# Editing an antibody Fv against a Moraxella transferrin-binding protein B domain

The target was the Moraxella transferrin-binding protein B C-lobe/N-lobe beta-barrel domain-containing protein, possibly just one domain of it.

Target sequence: MPTTGTATYKGFATHVANGAISMPDANFTVDYGNKTVAGTIKAASGEVALAGTISGSQFSGSKNGVSTNGYFYGNNAAELGGTYKNTAGSVSGAYGAKK

Starting Fv, with VH and VL each numbered sequentially: VH: QVQLQQSGAELVKPGASVKLSCKASGYNLTHQWMQWVKQRPGQGLEWIGEIFPKDGGANYNQKFKGKATLTVDTSSSTAYMQLSSLTSEDSAVYYCANIQLIGSYWGQGTTLTVSS VL: DVVMTQTPLSLPVSLGDQASISCRSSQSFPEWLLSLFLHWYLQKPGQSPKLLIYKGSDRASGVPDRFSGSGSGTDFTLKISRVEAEDLGVYFCSQNLQLPYTFGGGTKLEIK

The predicted pose of the binder on its target:
Amino acid sequence: MPTTGTATYKGFATHVANGAISMPDANFTVDYGNKTVAGTIKAASGEVALAGTISGSQFSGSKNGVSTNGYFYGNNAAELGGTYKNTAGSVSGAYGAKK
Amino acid sequence: QVQLQQSGAELVKPGASVKLSCKASGYNLTHQWMQWVKQRPGQGLEWIGEIFPKDGGANYNQKFKGKATLTVDTSSSTAYMQLSSLTSEDSAVYYCANIQLIGSYWGQGTTLTVSS
Amino acid sequence: DVVMTQTPLSLPVSLGDQASISCRSSQSFPEWLLSLFLHWYLQKPGQSPKLLIYKGSDRASGVPDRFSGSGSGTDFTLKISRVEAEDLGVYFCSQNLQLPYTFGGGTKLEIK
């Protein structure tokens, strides 16, 4: 895991909103020094903001009632992937992204 | 160390209900989805659904809506699955699991036998 | 639902043979996305499933390097380069990308 600097990751999600399935773009900004992950699921039904704190090679957190859990993969955290769900069950999905 | 300890085997009559339990240790249950999986003897695995313990929000496989009800008691770190209106088709081993991207942790399974 | 189709259903081998198990998704996704959520499990008799491979290709902790996963898109393969007696059991793939999560039907590895 990198310990300094920032990176952006670009990818996709499978997104479920009120039973409708789509595959929107998913973008992430990671600050390795501050141990933060910020993500955006660019769904036509409404963008979903994700926030997480890095612990080891994993990250988790919640923002606006949406929880996310994820993991970094590959050399120097080349990729990330994870899931997100709101507590009402009306919005959920899974994502993957690369630097 | 993550451990999922499931309740013991159940023998019940058709039409009854049963409540299976899964006690978690070695991780913070409140921030992790708990999944439930059915396996009939000699057959494959079916995902029943999942629950988020912090607030009890659940997602169900449509096949199991009305059959399974997922709940959780965060104070005891225990997840529950109630199965209602039991038939012989519900006879199976039921697993609780914490399925993550890079790992998965499974309970030992609970055998449910529905017999008249 | 995303259907995961495994072949073969039964795979008899001699000790030391190579074994190959296929898993195919009924739906396509962006090239690498499904692989991030593709697991392979071994379930030995009387035990719960045990994770062998995650991300389609990465070995879980403690899994011998004779196990390898590969594939992309809709087609994934688990290979065992040299089968040992402890490898007996049923192998399942799973996709944890799209609800409901689904498992392959299983491949029983049998020693001749």
């Amino acid at each position: 895991m990198p310990t300094t600097g920032t990176a952006t990751y670009k990818g996709f999600a499978t997104h479920v909103a009120n039973g409708a399935i789509s595959m929107p773009d998913a973008n992430f900004t990671v600050d390795y020094g501050n141990k933060t992950v910020a993500g955006t699921i660019k769904a036509a039904s409404g963008e979903v903001a994700l926030a997480g704190t890095i612990s080891g090679s994993q990250f988790s957190g919640s923002k606006n009632g949406v929880s996310t859990n994820g993991y970094f993969y590959g050399n120097n955290a080349a990729e990330l992937g994870g899931t997100y769900k709101n507590t009402a069950g009306s919005v959920s999905g899974a994502y993957g992204a690369k630097k | 160390q993550v451990q999922l300890q499931q309740s013991g085997a159940e023998l019940v009559k058709p039409g009854a209900s049963v409540k299976l339990s899964c006690k978690a240790s070695g991780y913070n249950l409140t921030h992790q989805w708990m999944q439930w999986v059915k396996q009939r003897p000699g057959q494959g695995l079916e995902w029943i659904g999942e629950i988020f313990p912090k607030d009890g929000g659940a997602n169900y496989n449509q096949k199991f809506k009305g059959k399974a009800t997922l709940t959780v008691d965060t104070s005891s770190s225990t997840a529950y699955m109630q199965l209602s209106s039991l038939t012989s088709e519900d006879s199976a081993v039921y697993y609780c699991a914490n399925i993550q991207l890079i790992g998965s942790y499974w309970g030992q399974g609970t055998t449910l036998t529905v017999s008249s | 639902d995303v259907v995961m189709t495994q072949t073969p259903l039964s795979l008899p081998v001699s000790l030391g043979d190579q074994a190959s198990i296929s898993c195919r998704s009924s739906q396509s996704f962006p090239e690498w996305l499904l692989s991030l959520f593709l697991h392979w499990y071994l379930q030995k008799p009387g035990q719960s499933p045990k994770l062998l491979i995650y991300k389609g290709s990465d070995r879980a902790s403690g899994v011998p390097d004779r196990f390898s996963g590969s594939g992309s898109g809709t087609d994934f393969t688990l290979k065992i380069s040299r089968v040992e007696a402890e490898d007996l059991g049923v192998y399942f793939c799973s996709q944890n990308l799209q609800l409901p999560y689904t498992f392959g039907g299983g491949t029983k590895l049998e020693i001749k």

All structures and binding effects described here came from computer prediction, not from laboratory measurement.

## 1. VL L33A

In terms of binding the target, VL L33A was predicted to make the binder inferior to the incumbent, here the starting design. In CDR-L1, the leucine had only grazed target F12, A13, T14, Y95 and G96, yet with alanine the complex could not be placed reliably. Perhaps the leucine filled space over these strands that a methyl group could not.

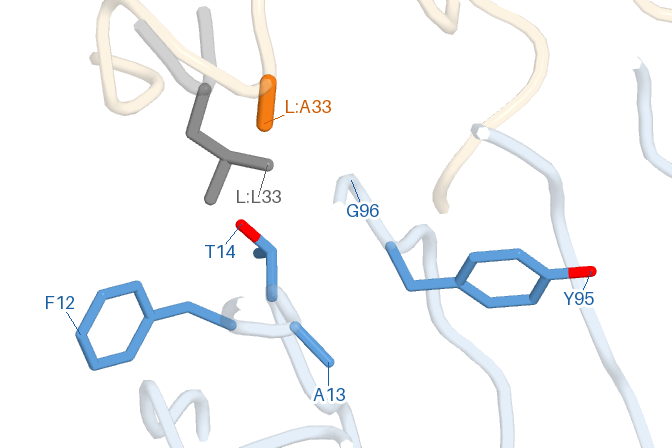
VL L33A beside target F12, A13, T14, Y95 and G96, with the old side chain gray, the new one orange and target residues blue. Each close-up shows one of several predicted models, with close polar atoms joined by dashes; the text goes by what most predictions agree on, which may be fewer bonds.

## 2. VL N96L

VL N96L was computed to be highly favorable for binding, and this mutant became the incumbent. The CDR-L3 asparagine had brushed target A94, and the leucine merely brushed T83. The gains lay elsewhere: VH Q32 hydrogen-bonded to target N69, VH W33 packed on T87, and VL Q98 on V16. Replacing a polar amide with a hydrophobic side chain may have helped indirectly, by settling the surrounding loops.

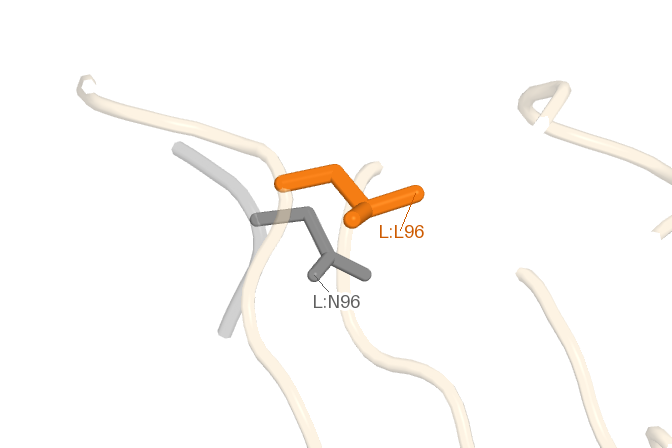
VL N96L, with no target residue close enough to be drawn.

## 3. VL S28K and VL F29N

Predicted binding with VL S28K and VL F29N worsened sharply. In CDR-L1, the serine had skimmed target M23, while the lysine found no lasting partner. The phenylalanine had rested on T14 and M23, but the asparagine hardly reached M23. VL L97 also lost its backbone hydrogen bond to target T14. Taking an aromatic ring off a methionine was a plausible cost, though neither edit was tried alone.

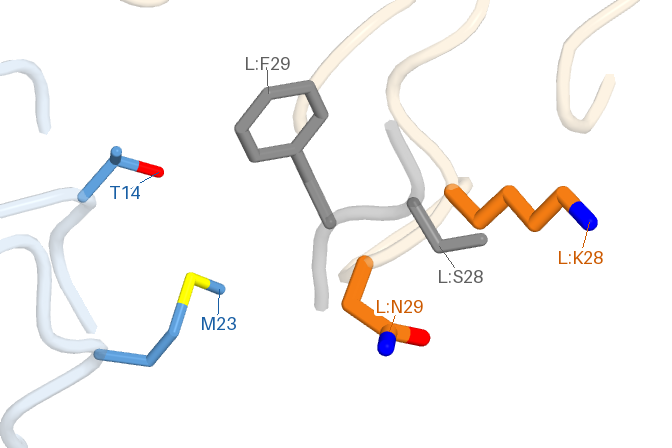
VL S28K and VL F29N with target T14 and M23.

## 4. VH I102W and VL L36S

As a result of VH I102W and VL L36S, much of the modelled affinity was lost. In CDR-H3, the tryptophan kept the isoleucine's contact with target Y71 and reached Q58. In CDR-L1, the serine still lay against target Y73 and added a hydrogen bond to it. However, the binder shifted on the target, and the hydrogen bonds from VH Q32 to target N69 and VH Q100 to Y71 disappeared. The new contacts apparently did not make up for the altered fit.

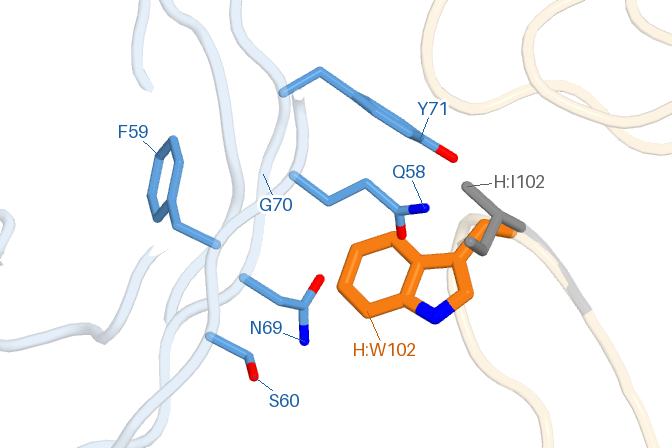
VH I102W near target Q58, S60, N69 and Y71, with the old binder laid onto the new pose.

## 5. VH F52Y and VH L101M

VH F52Y with VH L101M was expected to impair binding. The CDR-H2 tyrosine covered target S67 and T87 just as phenylalanine had, with no new hydrogen bond to the target from its hydroxyl. The CDR-H3 methionine stayed on target Y71 and traded G82 for Y73 and G81. The VH Q32 hydrogen bond to target N69 and the VL K55 salt bridge to E79 both vanished. Neither edit could be singled out as the cause.

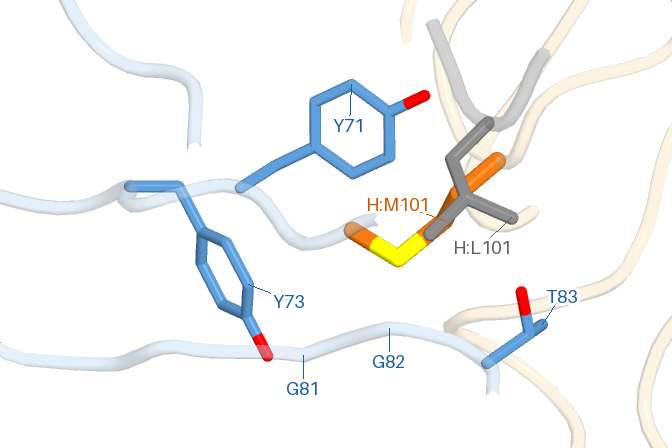
VH L101M with target Y71, Y73, G81, G82 and T83.

## 6. VH G57S

With VH G57S in place, the binder was predicted to underperform the incumbent badly. The CDR-H2 glycine had just touched target T87, and the serine mutant gave no dependable bound structure. Glycine allows tight approaches and unusual backbone angles, so even a small side chain may have crowded the target loop or distorted the CDR.

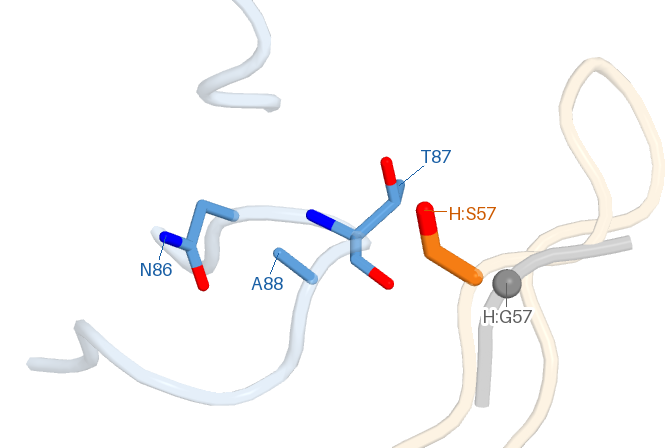
VH G57S laid onto the earlier design's pose, near target N86, T87 and A88.

## 7. VH L101I

For binding the target, VH L101I was modelled as making the binder far inferior to the incumbent. Leucine had spanned target Y71 and G82, whereas isoleucine held only Y71, and the VL K55 salt bridge to target E79 was lost. Isoleucine branches right next to the backbone, which probably suited the flat, glycine-rich strand surface less well.

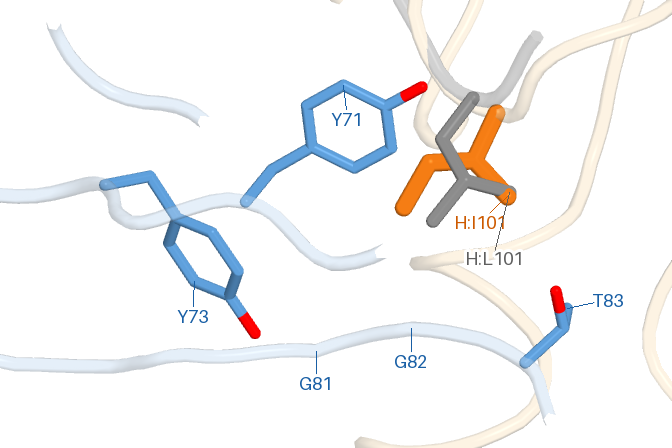
VH L101I with target Y71, Y73, G81, G82 and T83.

## 8. VH Q35T and VL F37L

VH Q35T with VL F37L was predicted to be strongly unfavorable for binding. The CDR-H1 glutamine had been at the fringe of target K85, while the CDR-L1 phenylalanine had covered G82, T83, A94 and Y95. The mutant had no trustworthy pose to inspect. Losing a flat ring over small residues seemed a likely problem, but the VH edit could also have contributed.

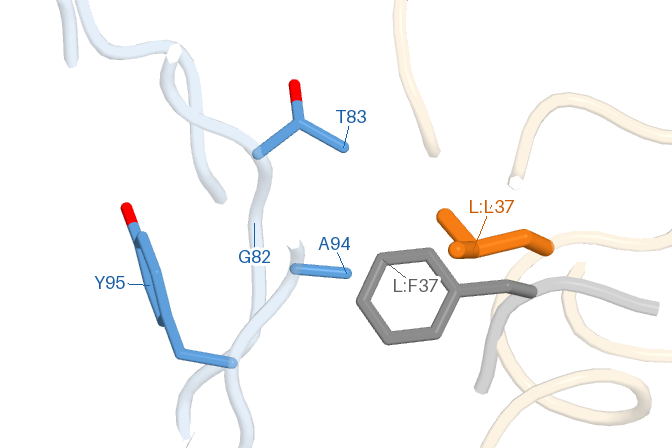
VL F37L with target G82, T83, A94 and Y95.

## 9. VH F52Y and VL W32F

Computed binding with VH F52Y and VL W32F worsened greatly. The tyrosine again kept target S67 and T87. In CDR-L1, the tryptophan had stretched across target G96, A97 and K98, but the smaller phenylalanine reached only G96. Among the other losses were the VL L97 backbone hydrogen bond to target T14 and VL L99 packing on S92. Reduced coverage may have mattered, although VH F52Y was in both this mutant and mutant 5 and remained a suspect.

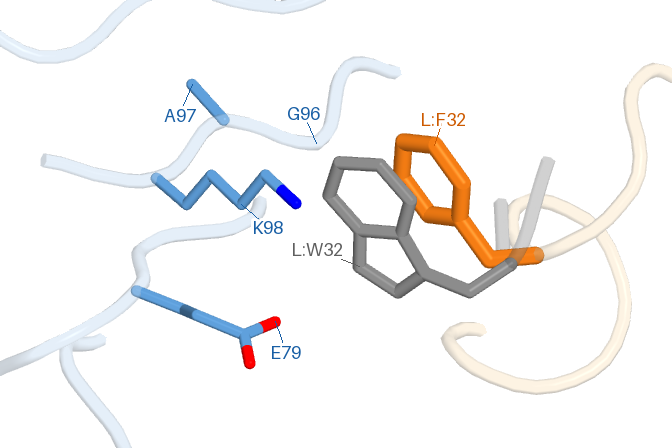
VL W32F with target E79, G96, A97 and K98.

## 10. VH F52L and VL Q98L

As a result of VH F52L and VL Q98L, predicted affinity was gained, and both edits were carried forward. VH L52 sat more lightly on target S67 and T87 than the ring had. In CDR-L3, the glutamine had lain on target V16, whereas the leucine settled on T14 and I21, a reasonable hydrophobic match that may explain the pair's gain. VL W32 also picked up target F12. The VH Q32 hydrogen bond to target N69 was lost, so it appeared dispensable.

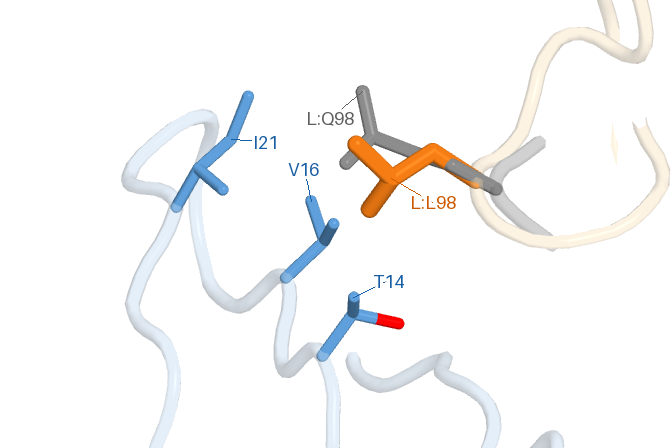
VL Q98L with target T14, V16 and I21.

## 11. VH D55N and VL L99T

VH D55N with VL L99T was expected to make no real difference to binding, and the incumbent stayed. The CDR-H2 asparagine remained against target T87 but lacked the aspartate's hydrogen bond. The shorter CDR-L3 threonine only grazed target S92, where leucine had packed. Both contacts seemed to have some slack, unless the edits offset each other.

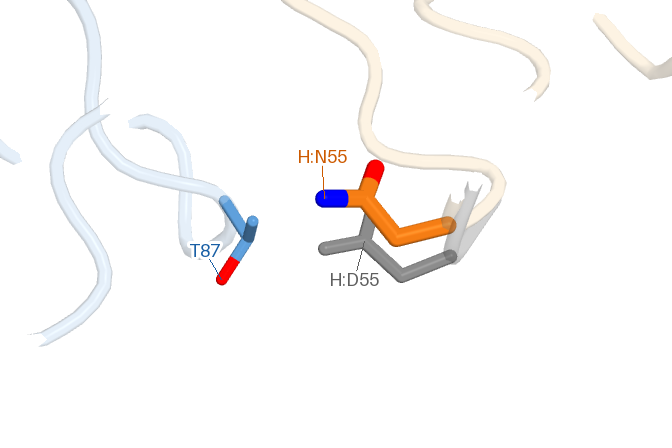
VH D55N beside target T87.

## 12. VL F37Y

With VL F37Y in place, the binder fell far short of the incumbent in the prediction. The tyrosine preserved packing on target G82, A94 and Y95 and added hydrogen bonds to the backbone of G82 and Y95, while VL W32 lost target F12. The contacts alone explained this poorly. Burying a hydroxyl costs its interactions with water, and bonds to already paired strands may not have repaid that.

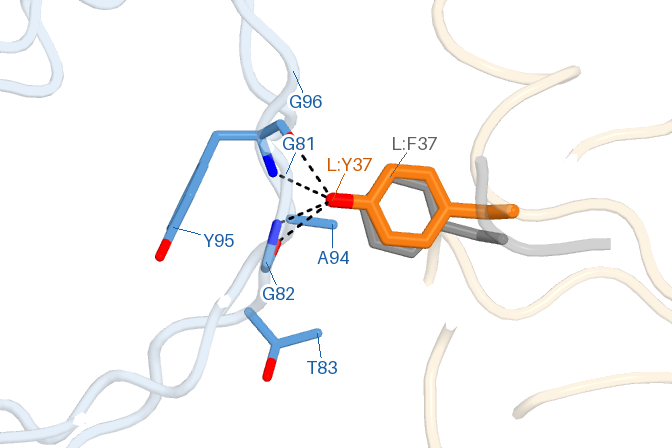
VL F37Y with target G81, G82, T83, A94, Y95 and G96.

## 13. VH L101I and VL F37I

In binding terms, VH L101I and VL F37I were predicted to leave the binder much inferior to the incumbent. This time VH I101 kept target Y71 and G82 and added T83. VL I37, however, gave up the ring's packing on G82, A94 and Y95 for a glancing contact with A94. VL F29 also came off target T14 and M23. Since VH L101I had already fared badly alone, the VL edit's share was uncertain.

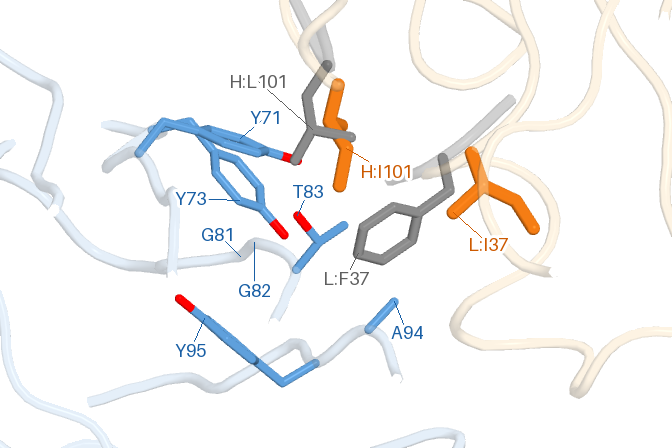
VH L101I and VL F37I with target Y71, Y73, G81, G82, T83, A94 and Y95.

## 14. VL L33I and VL L96F

VL L33I with VL L96F was computed to be very unfavorable for binding. VL L33 had by now been packing on target F12, A13 and Y95, and isoleucine kept only Y95. VL F96, like the leucine before it, hardly met the target. VH H31 and VH Q32 gained hydrogen bonds to target N69, but VL P30 left F12, VL W32 left K98 and VH L101 left G82. Either the changed branching or the added bulk could have unseated the loops.

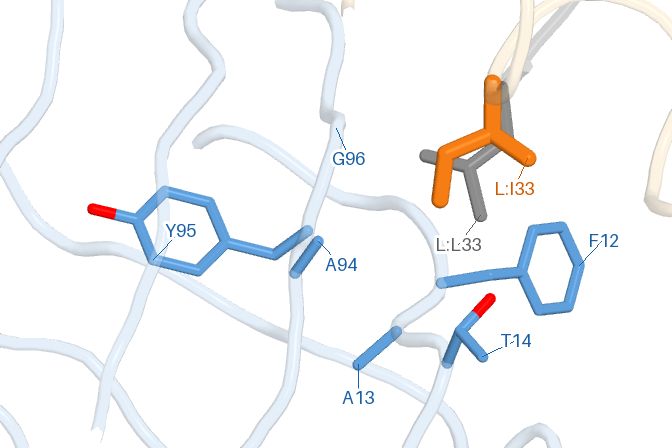
VL L33I with target F12, A13, T14, A94, Y95 and G96.

## 15. VH N59E and VL L33Y

Modelled binding with VH N59E and VL L33Y worsened substantially. In CDR-H2, the asparagine had skirted target K85, N86 and G89. The glutamate packed on K85 without a salt bridge, and VH E50 lost its packing there. The tyrosine kept the leucine's partners, added target M23 and G96, and hydrogen-bonded to the backbone of T14 and A94. Meanwhile VL F37 lost target G82 and VL L98 lost I21, suggesting that the new side chains gained contacts at their neighbors' expense.

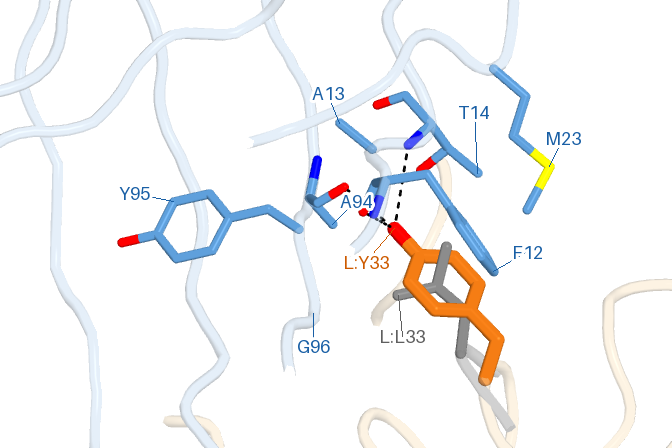
VL L33Y with target F12, A13, T14, M23, A94, Y95 and G96.

## 16. VH L101M and VL L97I

As a result of VH L101M and VL L97I, computed affinity rose, giving a new incumbent. The flexible methionine again exchanged target G82 for Y73 and G81 while holding Y71. The CDR-L3 isoleucine preserved both the packing and the backbone hydrogen bond to target T14. VH H31 gained a backbone hydrogen bond to target N69 and VH Q100 packed on Y71, although the VL K55 salt bridge to E79 went. Methionine had also been in mutant 5, so its value could not be separated from its partner edits or background.

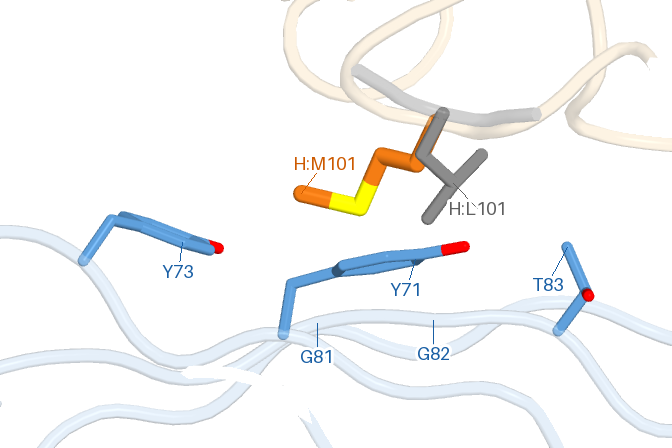
VH L101M with target Y71, Y73, G81, G82 and T83.

## 17. VL P30A and VL L99F

VL P30A with VL L99F was expected to impair binding severely. The CDR-L1 proline had lain on target F12 and M23, and the CDR-L3 leucine on K85 and S92. No convincing complex emerged for the mutant. Alanine may have loosened a loop that proline had stiffened, or phenylalanine may have crowded target K85.

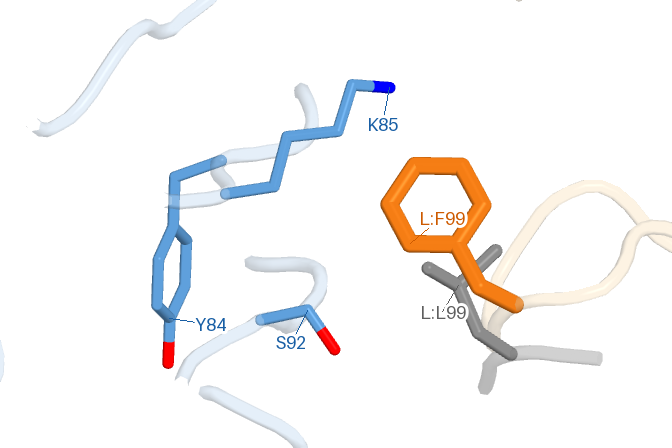
VL L99F with target Y84, K85 and S92.

## The overall best and what the predictions favor

Mutant 16 was the best design, with a confidently modelled interface and far better predicted binding than the start. It carried VH F52L, VH L101M, VL N96L, VL L97I and VL Q98L.

Final sequence: VH: QVQLQQSGAELVKPGASVKLSCKASGYNLTHQWMQWVKQRPGQGLEWIGEILPKDGGANYNQKFKGKATLTVDTSSSTAYMQLSSLTSEDSAVYYCANIQMIGSYWGQGTTLTVSS VL: DVVMTQTPLSLPVSLGDQASISCRSSQSFPEWLLSLFLHWYLQKPGQSPKLLIYKGSDRASGVPDRFSGSGSGTDFTLKISRVEAEDLGVYFCSQLILLPYTFGGGTKLEIK

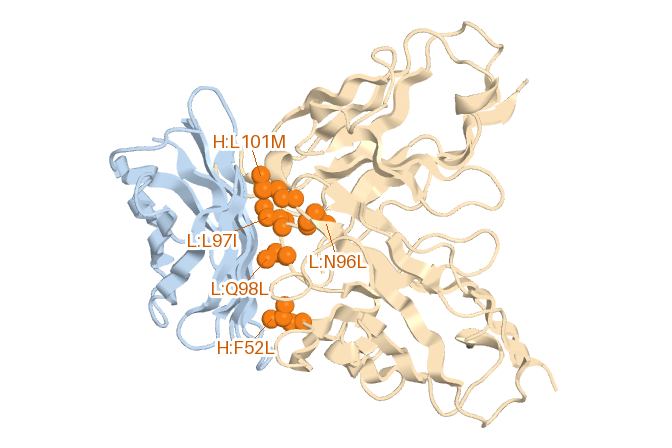
The final complex, with the target pale blue, the binder pale orange and side chains that differ from the start as orange spheres.

The predictions favored close hydrophobic coverage of the target's strands. In CDR-L1, that meant phenylalanine at VL 37 over target G82, T83, A94 and Y95, and leucine at VL 33 against F12, A13 and Y95. VL F29, P30 and W32 extended the coverage to target M23 and K98, though none was edited alone. CDR-L3 did best with aliphatic side chains: leucine at VL 96, the only isolated gain, isoleucine at VL 97 on target T14, and leucine at VL 98 on I21.

In VH, the models favored methionine or leucine at 101 beside target Y71, and leucine at 52 and glycine at 57 near T87. VH W33 and the VH E50 salt bridge held target K85 in the best design, but were never varied.

The clearest edits to avoid were VL L33A, VL F37Y, VH G57S and VH L101I, each predicted to weaken binding by itself. Pairs that replaced CDR-L1 aromatics with smaller residues or introduced VH F52Y also fared poorly. Extra hydrogen bonds did not reliably improve modelled binding, particularly when the surrounding packing was disturbed.